The binder covers a mostly helical surface of PasA, a protein from Pseudomonadota, where small and hydrophobic side chains lie beside charged residues and flanking loops.

Target sequence: MSNPRALANQKLYHARILIDAWQDALQAQQIASSTLQQAFGLAICDYLAGAYGWFLLEIAQPPEMPAAPPRRCADLPAVAQGRVVPPEILEFQQLEGEAWLAQILDPVFGPAAASPAGLPMKSPSNLALVSEQGFSPGEAERWHARLGDLFERMSDSLDEY

Starting minibinder, 66 residues: SSSSSSSERERERERKRKKLIKKLKKKAKTASKSQRPLIFAMILSLEDRGSAKSIKIYSKLLKELN

In silico complex, binder last:
């Protein structure tokens, strides 16, 4: 029997496994880094977004648990209907405007994501466009840690009630 | 385009997701040692839920692995 907090933490754990596997695959140098980023990066963001959504349900405690977690605070019925919500939901609404959480919830990879033109990086023409390819295992680790820290702080607060 | 209800589109997406998982599991049996962790990451994501974006991207990646 699982509850939303347990599901959120399980998703964080699986995201950690995926981050470690991505780093190992990059070090093995057998598959192109862009291919690894598309597969691992998308999977990691999906798991982090799922962890976030289950934790939103832990806070909101809706009368009927949905089959799938919300993606954003706006997808909670109470928020969509303009009803009063817990202060933790208000905090997460603000955090959704920060780049790290916005990227988890709507991941974009590669030069097209960093540049509207999507220009080739190795073209001899010019330019500028050597982007860092965006999402990396280091960023994934930092975002995973931020979510985990938020979940622990808010769980401590919720448990004091 | 408008054709089916949104409920019917969700059922179609679910069928595509399950079919893609089966193809990835089959590919994993013959994949190289370096390809297997990549394939397992895609399977894990799809089995948990998978987004429409991940179904689309992973379908393309699977074709590239062949």
């Amino acid at each position: 029997m699982s509850n939303p907090r347990a599901l959120a933490n399980q998703k964080l754990y699986h995201a950690r496994i995926l981050i470690d596997a991505w780093q190992d695959a990059l070090q093995a140098q057998q598959i192109a880094s862009s291919t690894l980023q598309q597969a691992f990066g998308l999977a990691i963001c999906d798991y982090l977004a799922g962890a976030y959504g289950w934790f939103l349900l832990e806070i909101a405690q809706p009368p009927e648990m949905p089959a799938a977690p919300p993606r954003r605070c706006a997808d909670l019925p109470a928020v969509a209907q303009g009803r009063v919500v817990p202060p933790e939901i208000l905090e997460f609404q603000q955090l959704e405007g920060e780049a790290w959480l916005a990227q988890i919830l709507d991941p974009v990879f590669g030069p097209a994501a960093a540049s509207p033109a999507g220009l080739p990086m190795k073209s001899p023409s010019n330019l500028a466009l050597v982007s860092e390819q965006g999402f990396s295992p280091g960023e994934a680790e930092r975002w995973h840690a931020r979510l985990g820290d938020l979940f622990e702080r808010m769980s401590d607060s919720l448990d004091e009630y | 385009s408008s054709s089916s209800s949104s409920s019917e589109r969700e059922r179609e997406r679910e069928r595509k997701r399950k079919k893609l998982i089966k193809k990835l599991k089959k590919k994993a049996k013959t994949a190289s040692k370096s390809q297997r962790p990549l394939i397992f990451a895609m399977i894990l994501s799809l089995e948990d839920r998978g987004s429409a974006k991940s179904i689309k991207i992973y379908s393309k990646l699977l074709k590239e692995l062949n």

From the binder's second helix, L38, A41 and M42 cover the patch around target A39 and F40, while L44, S45 and D48 meet the region of target K11, D46 and Y47. The third helix contributes K53, I57, Y58 and L61. All structures are computed, so every effect on binding is a prediction, not a measurement. Each candidate is compared with the parent sequence, the best design up to that point.

## Candidate 1

L38->F is a large predicted loss. The binder's leucine nestles among target I31, T35, L36, A39 and F40, whereas the phenylalanine variant cannot be placed reliably. A rigid ring may be too bulky for this site.

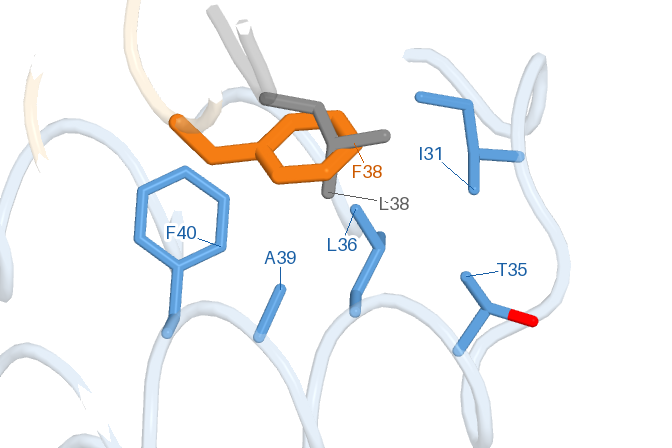
L38->F is shown with the old side chain gray, the new one orange, and target I31, T35, L36, A39 and F40 blue. Each close-up shows one of several predicted models, with close polar atoms joined by dashes; the text follows the consensus of the predictions, so the two can differ.

## Candidate 2

Y58->F gives a much poorer predicted binder. Tyrosine hydrogen-bonds to the backbone of target A39 and A43 and rests against A39 and L42. Phenylalanine keeps only the packing against A39, suggesting that the hydroxyl anchors the ring.

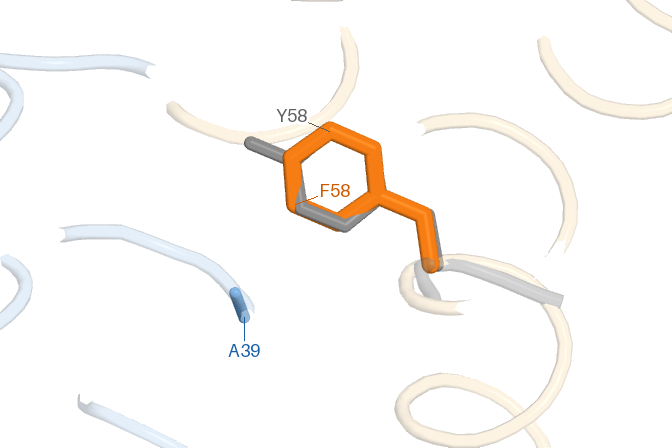
Y58->F appears beside target A39, with the old binder overlaid on the new pose.

## Candidate 3

S34->T + S51->L leaves predicted binding about the same. T34 adds a hydrogen bond to its contact with target Q30, L51 reaches from a binder loop to target P107, and binder K53 gains a salt bridge with target D106. These additions bring no clear benefit, and neither edit is kept.

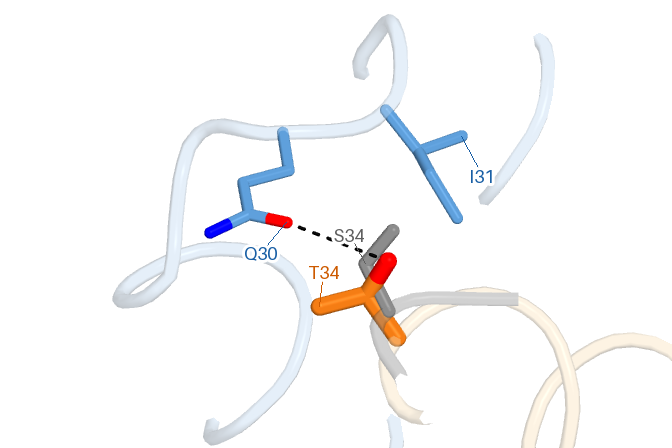
S34->T is shown with target Q30 and I31.

## Candidate 4

S45->K + D48->E produces a large predicted loss. In the parent sequence, S45 touches target A43 and hydrogen-bonds to D46, while D48 forms a salt bridge with target K11. The variant has no dependable binding orientation. Longer side chains may crowd this region despite their suitable charges, but the edits cannot be judged separately.

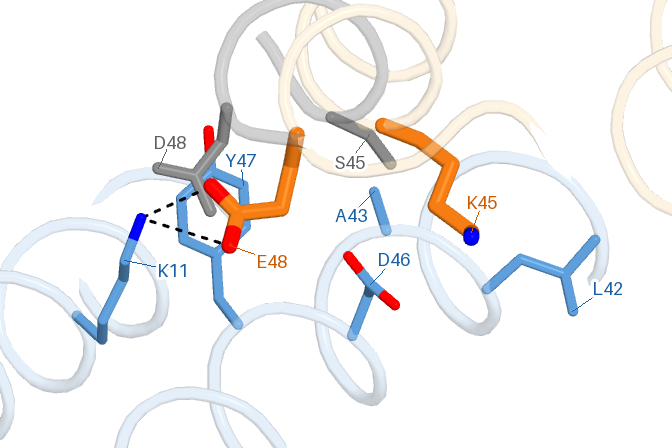
S45->K + D48->E is shown with target K11, L42, A43, D46 and Y47.

## Candidate 5

K53->Q + I57->V yields a better predicted binder and becomes the parent sequence. Both edits lie in the third helix. Position 53 gives up its hydrogen bond to the target P107 backbone in this model, and V57 touches target Q38 where isoleucine also reaches L42. These reduced contacts do not explain the gain, and neither edit can be credited alone.

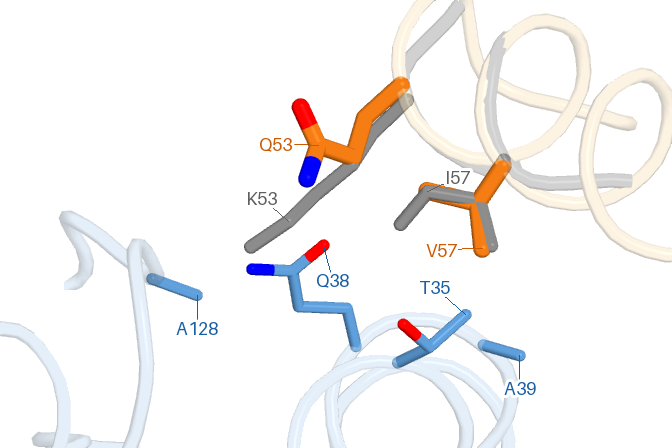
K53->Q + I57->V appears with target T35, Q38, A39 and A128, with the old binder overlaid on the new pose.

## Candidate 6

Y58->F, now made in the new parent sequence, is again a large predicted loss. The ring still meets target A39, but the hydrogen bond to its backbone disappears and the binder shifts, bringing L38 against target A25. The hydroxyl appears to matter in both backgrounds.

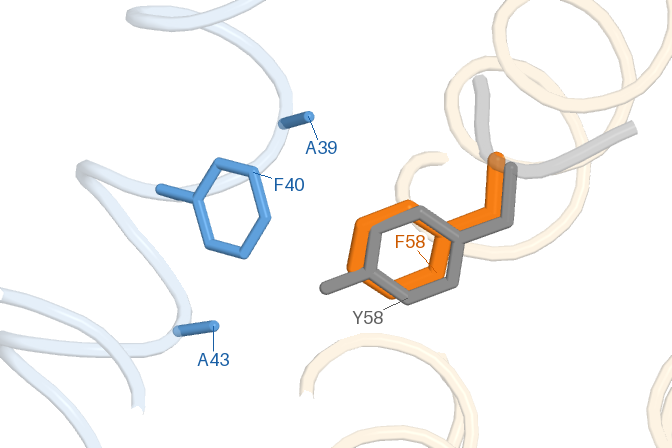
Y58->F is shown with target A39, F40 and A43.

## Candidate 7

L61->Y makes a far poorer predicted binder. Leucine lies against target A39, whereas tyrosine meets A25 and I31. The binder moves, gaining contacts with target I17 while its L38 and A41 lose target F40. The larger ring probably cannot fit the original arrangement.

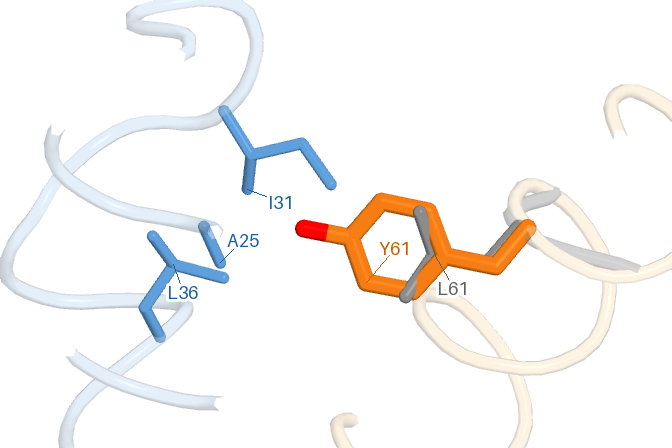
L61->Y appears with target A25, I31 and L36, with the old binder overlaid on the new pose.

## Candidate 8

P37->Y brings a large predicted loss. This second-helix proline has no consistent target contact, while tyrosine reaches target A21. The added contact does not account for the result, though proline may help shape the helix.

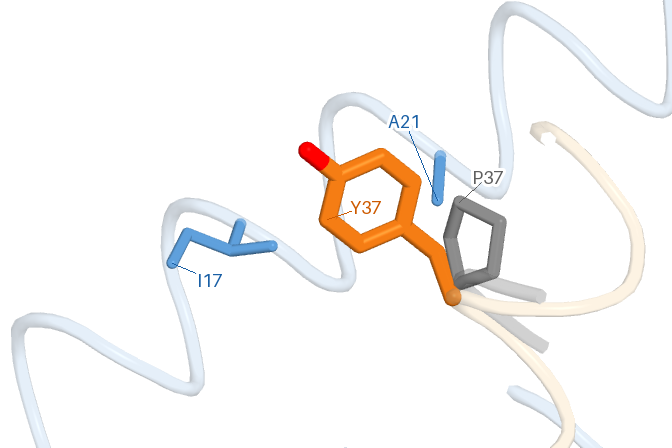
P37->Y appears with target I17 and A21, with the old binder overlaid on the new pose.

## Candidate 9

With L44->T + E64->P, the design is a much poorer predicted binder. T44 touches target Y47 but lacks the hydrogen bond that the L44 backbone makes to it. Position 64 has no lasting target contact in either form, although proline could disturb the end of the third helix. Either edit may be responsible.

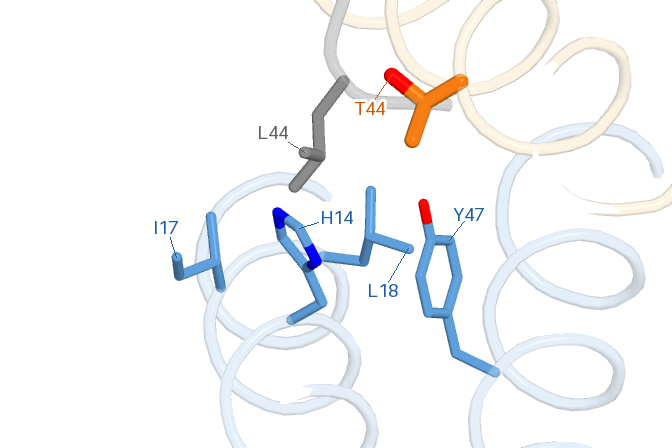
L44->T is shown with target H14, I17, L18 and Y47.

## Candidate 10

A41->L causes a large predicted loss. The alanine methyl sits against target F40, and with leucine no reliable complex emerges. The helices probably approach too closely here to admit a larger side chain.

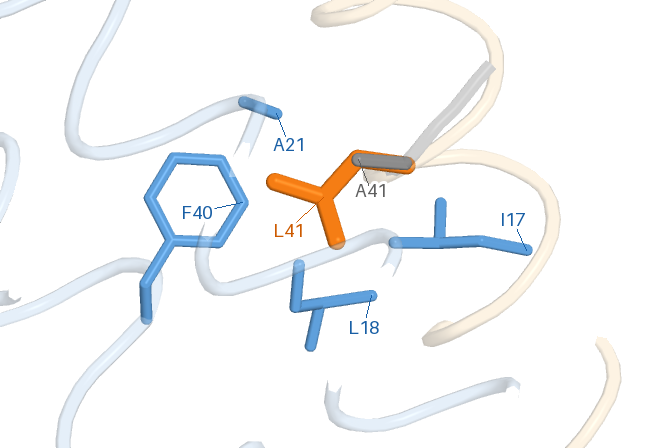
A41->L appears with target I17, L18, A21 and F40, with the variant overlaid on the earlier pose.

## Candidate 11

L61->T is a poorer predicted binder. Threonine only grazes target T35 and A39, and binder Y58 loses its hydrogen bond to the A39 backbone. A new hydrogen bond from binder E64 to target T35 apparently fails to make up for this and for leucine's packing against A39.

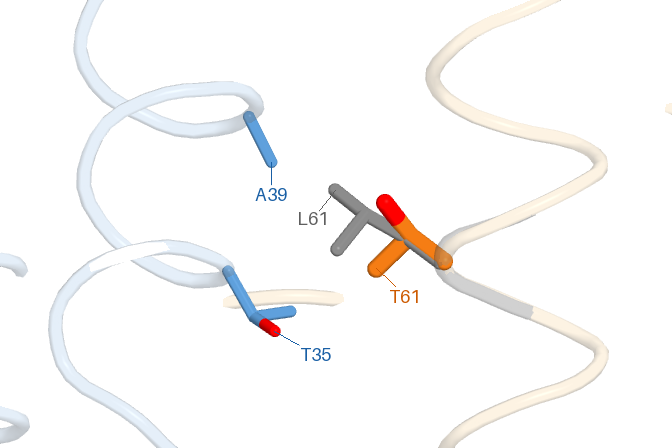
L61->T appears with target T35 and A39, with the old binder overlaid on the new pose.

## Candidate 12

Y58->W results in a large predicted loss. Tryptophan contacts target A39 and F40 without tyrosine's hydrogen bond to the backbone. The binder shifts, and its A41 separates from target F40. Extra aromatic surface seems a poor substitute for a well-placed hydroxyl.

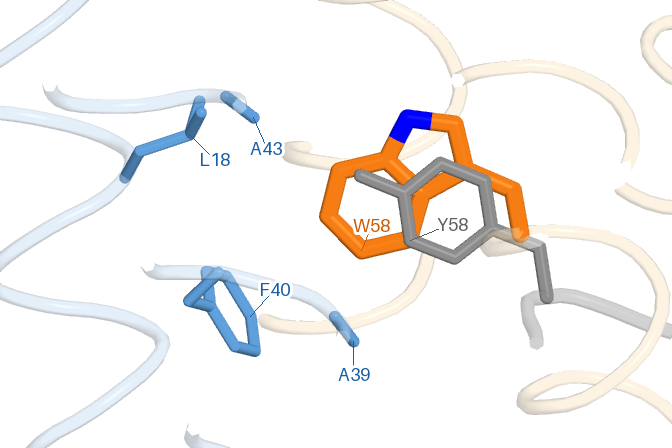
Y58->W is shown with target L18, A39, F40 and A43.

## Candidate 13

D48->L is a predicted gain and is carried into the parent sequence. Before the edit, D48 contacts only target Y47, without the salt bridge seen in the starting design. Leucine lies against target K11, D46 and Y47, and neighboring binder R49 gains a salt bridge with D46. Leucine plausibly suits the nonpolar parts of these side chains, and removing a negative charge near D46 may also help.

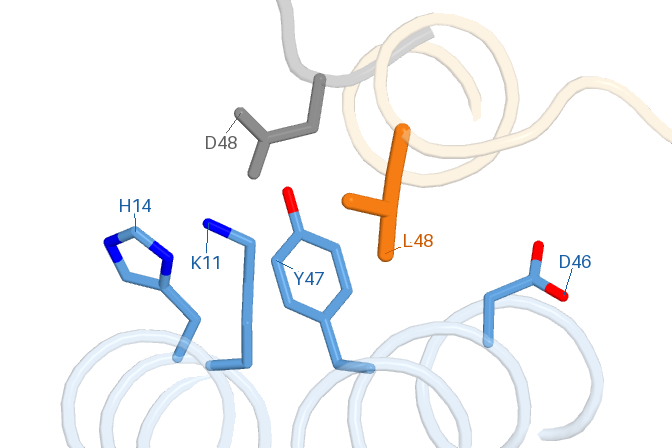
D48->L is shown with target K11, H14, D46 and Y47.

## Candidate 14

A41->L + M42->E gives a far poorer predicted binder. The original residues cover target F40 and A39, respectively, and the variant has no trustworthy placement. A charge on this nonpolar patch is probably costly, but A41->L is already damaging alone, so the effect of M42->E is unresolved.

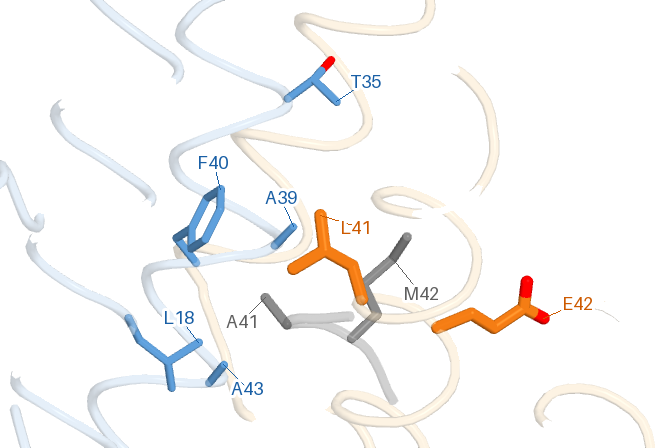
A41->L + M42->E appears with target L18, T35, A39, F40 and A43, with the variant overlaid on the earlier pose.

## Candidate 15

L44->V leads to a large predicted loss. Both side chains touch target Y47, and binder L61 even gains contact with target T35, so the contacts offer no clear cause. Valine's shorter reach and lower helix propensity are possible reasons.

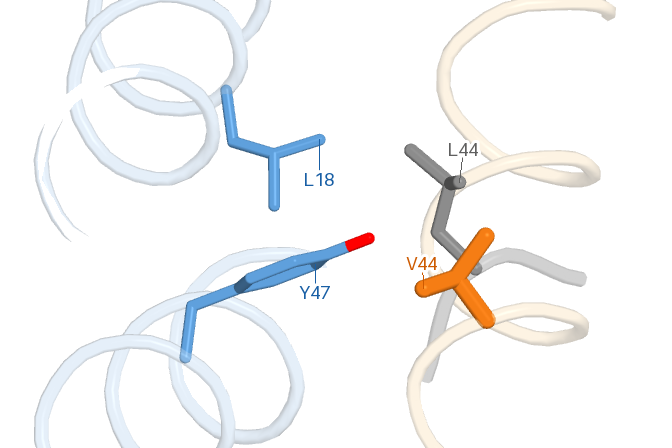
L44->V is shown with target L18 and Y47.

## Candidate 16

R49->N is a much poorer predicted binder. Arginine forms a salt bridge with target D46 and lies against target R71 despite their like charges. Asparagine only brushes R71, and binder L38 loses contact with target T35. Engaging D46 seems to outweigh any repulsion from R71.

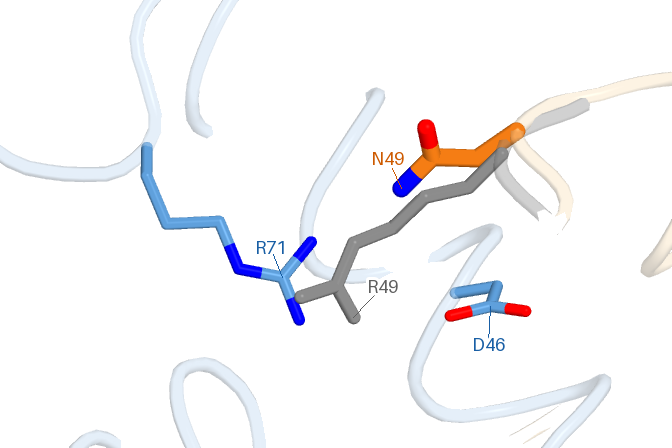
R49->N is shown with target D46 and R71.

## Candidate 17

L38->E incurs a large predicted loss. Glutamate replaces the leucine seated among target I31, T35, L36, A39 and F40, and the binder's position becomes uncertain. Burying a carboxylate in this mostly hydrophobic site is the likely penalty.

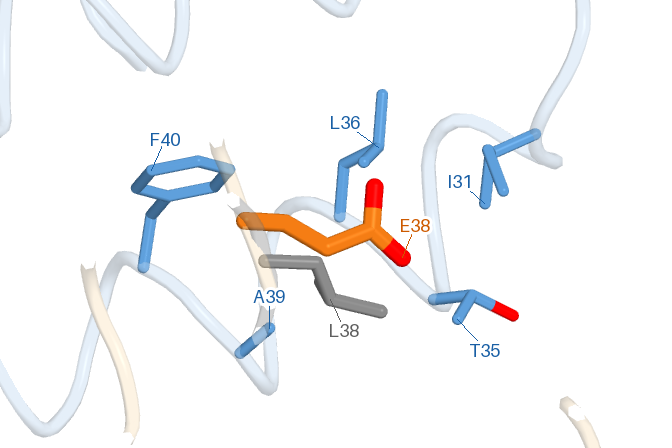
L38->E is shown with target I31, T35, L36, A39 and F40.

## Candidate 18

L38->V + R49->Y is a roughly equivalent predicted binder and is not adopted. Valine makes only glancing contact with leucine's site. Tyrosine trades the salt bridge for packing against target D46, G50 and P69, while binder L48 loses target K11. The edits may each be tolerated, or one may offset the other.

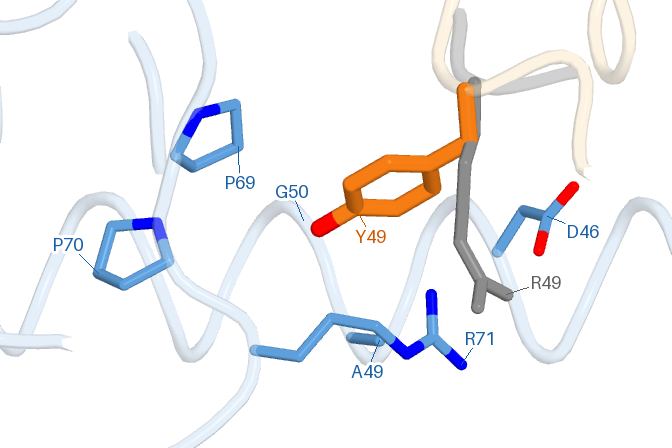
R49->Y is shown with target D46, A49, G50, P69, P70 and R71.

## Final design and target preferences

The best design combines K53->Q + I57->V + D48->L and is a far better predicted binder than the starting design. In its confidently modeled interface, Q53 and V57 both touch target L42, and Q53 hydrogen-bonds to the target P107 backbone, contacts absent from the model of candidate 5.

Final sequence: SSSSSSSERERERERKRKKLIKKLKKKAKTASKSQRPLIFAMILSLELRGSAQSIKVYSKLLKELN

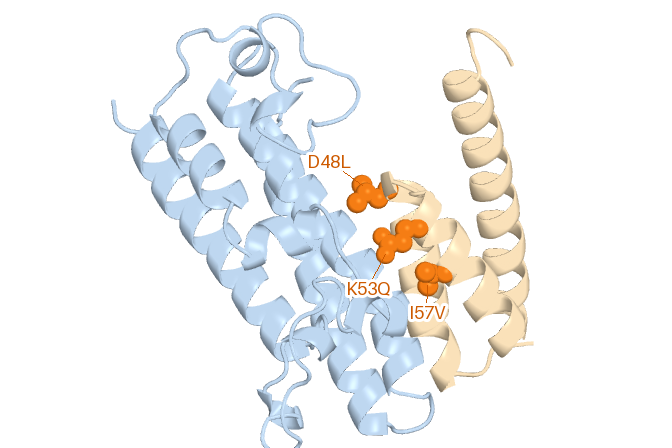
The final complex shows the target in pale blue and the binder in pale orange, with side chains that differ from the start as orange spheres.

The predictions favor a closely fitted nonpolar face over target A39 and F40, with leucine at binder positions 38 and 61, a small alanine at 41, and tyrosine at 58 to hydrogen-bond to the target backbone. Around target D46 and Y47, they favor leucine at 44 and 48 and a side chain at 49 that reaches D46, namely arginine or possibly tyrosine. Binder M42 and S45 also sit in the interface, although neither is edited alone, and Q53 and V57 are supported only as a pair.

The predictions disfavor added bulk at 38, 41 and 61, negative charge at 38, tyrosine at 37, phenylalanine or tryptophan at 58, and the shorter replacements tried at 44, 49 and 61. Additional contacts are not expected to help when they pull the binder away from its seat on target A39 and F40.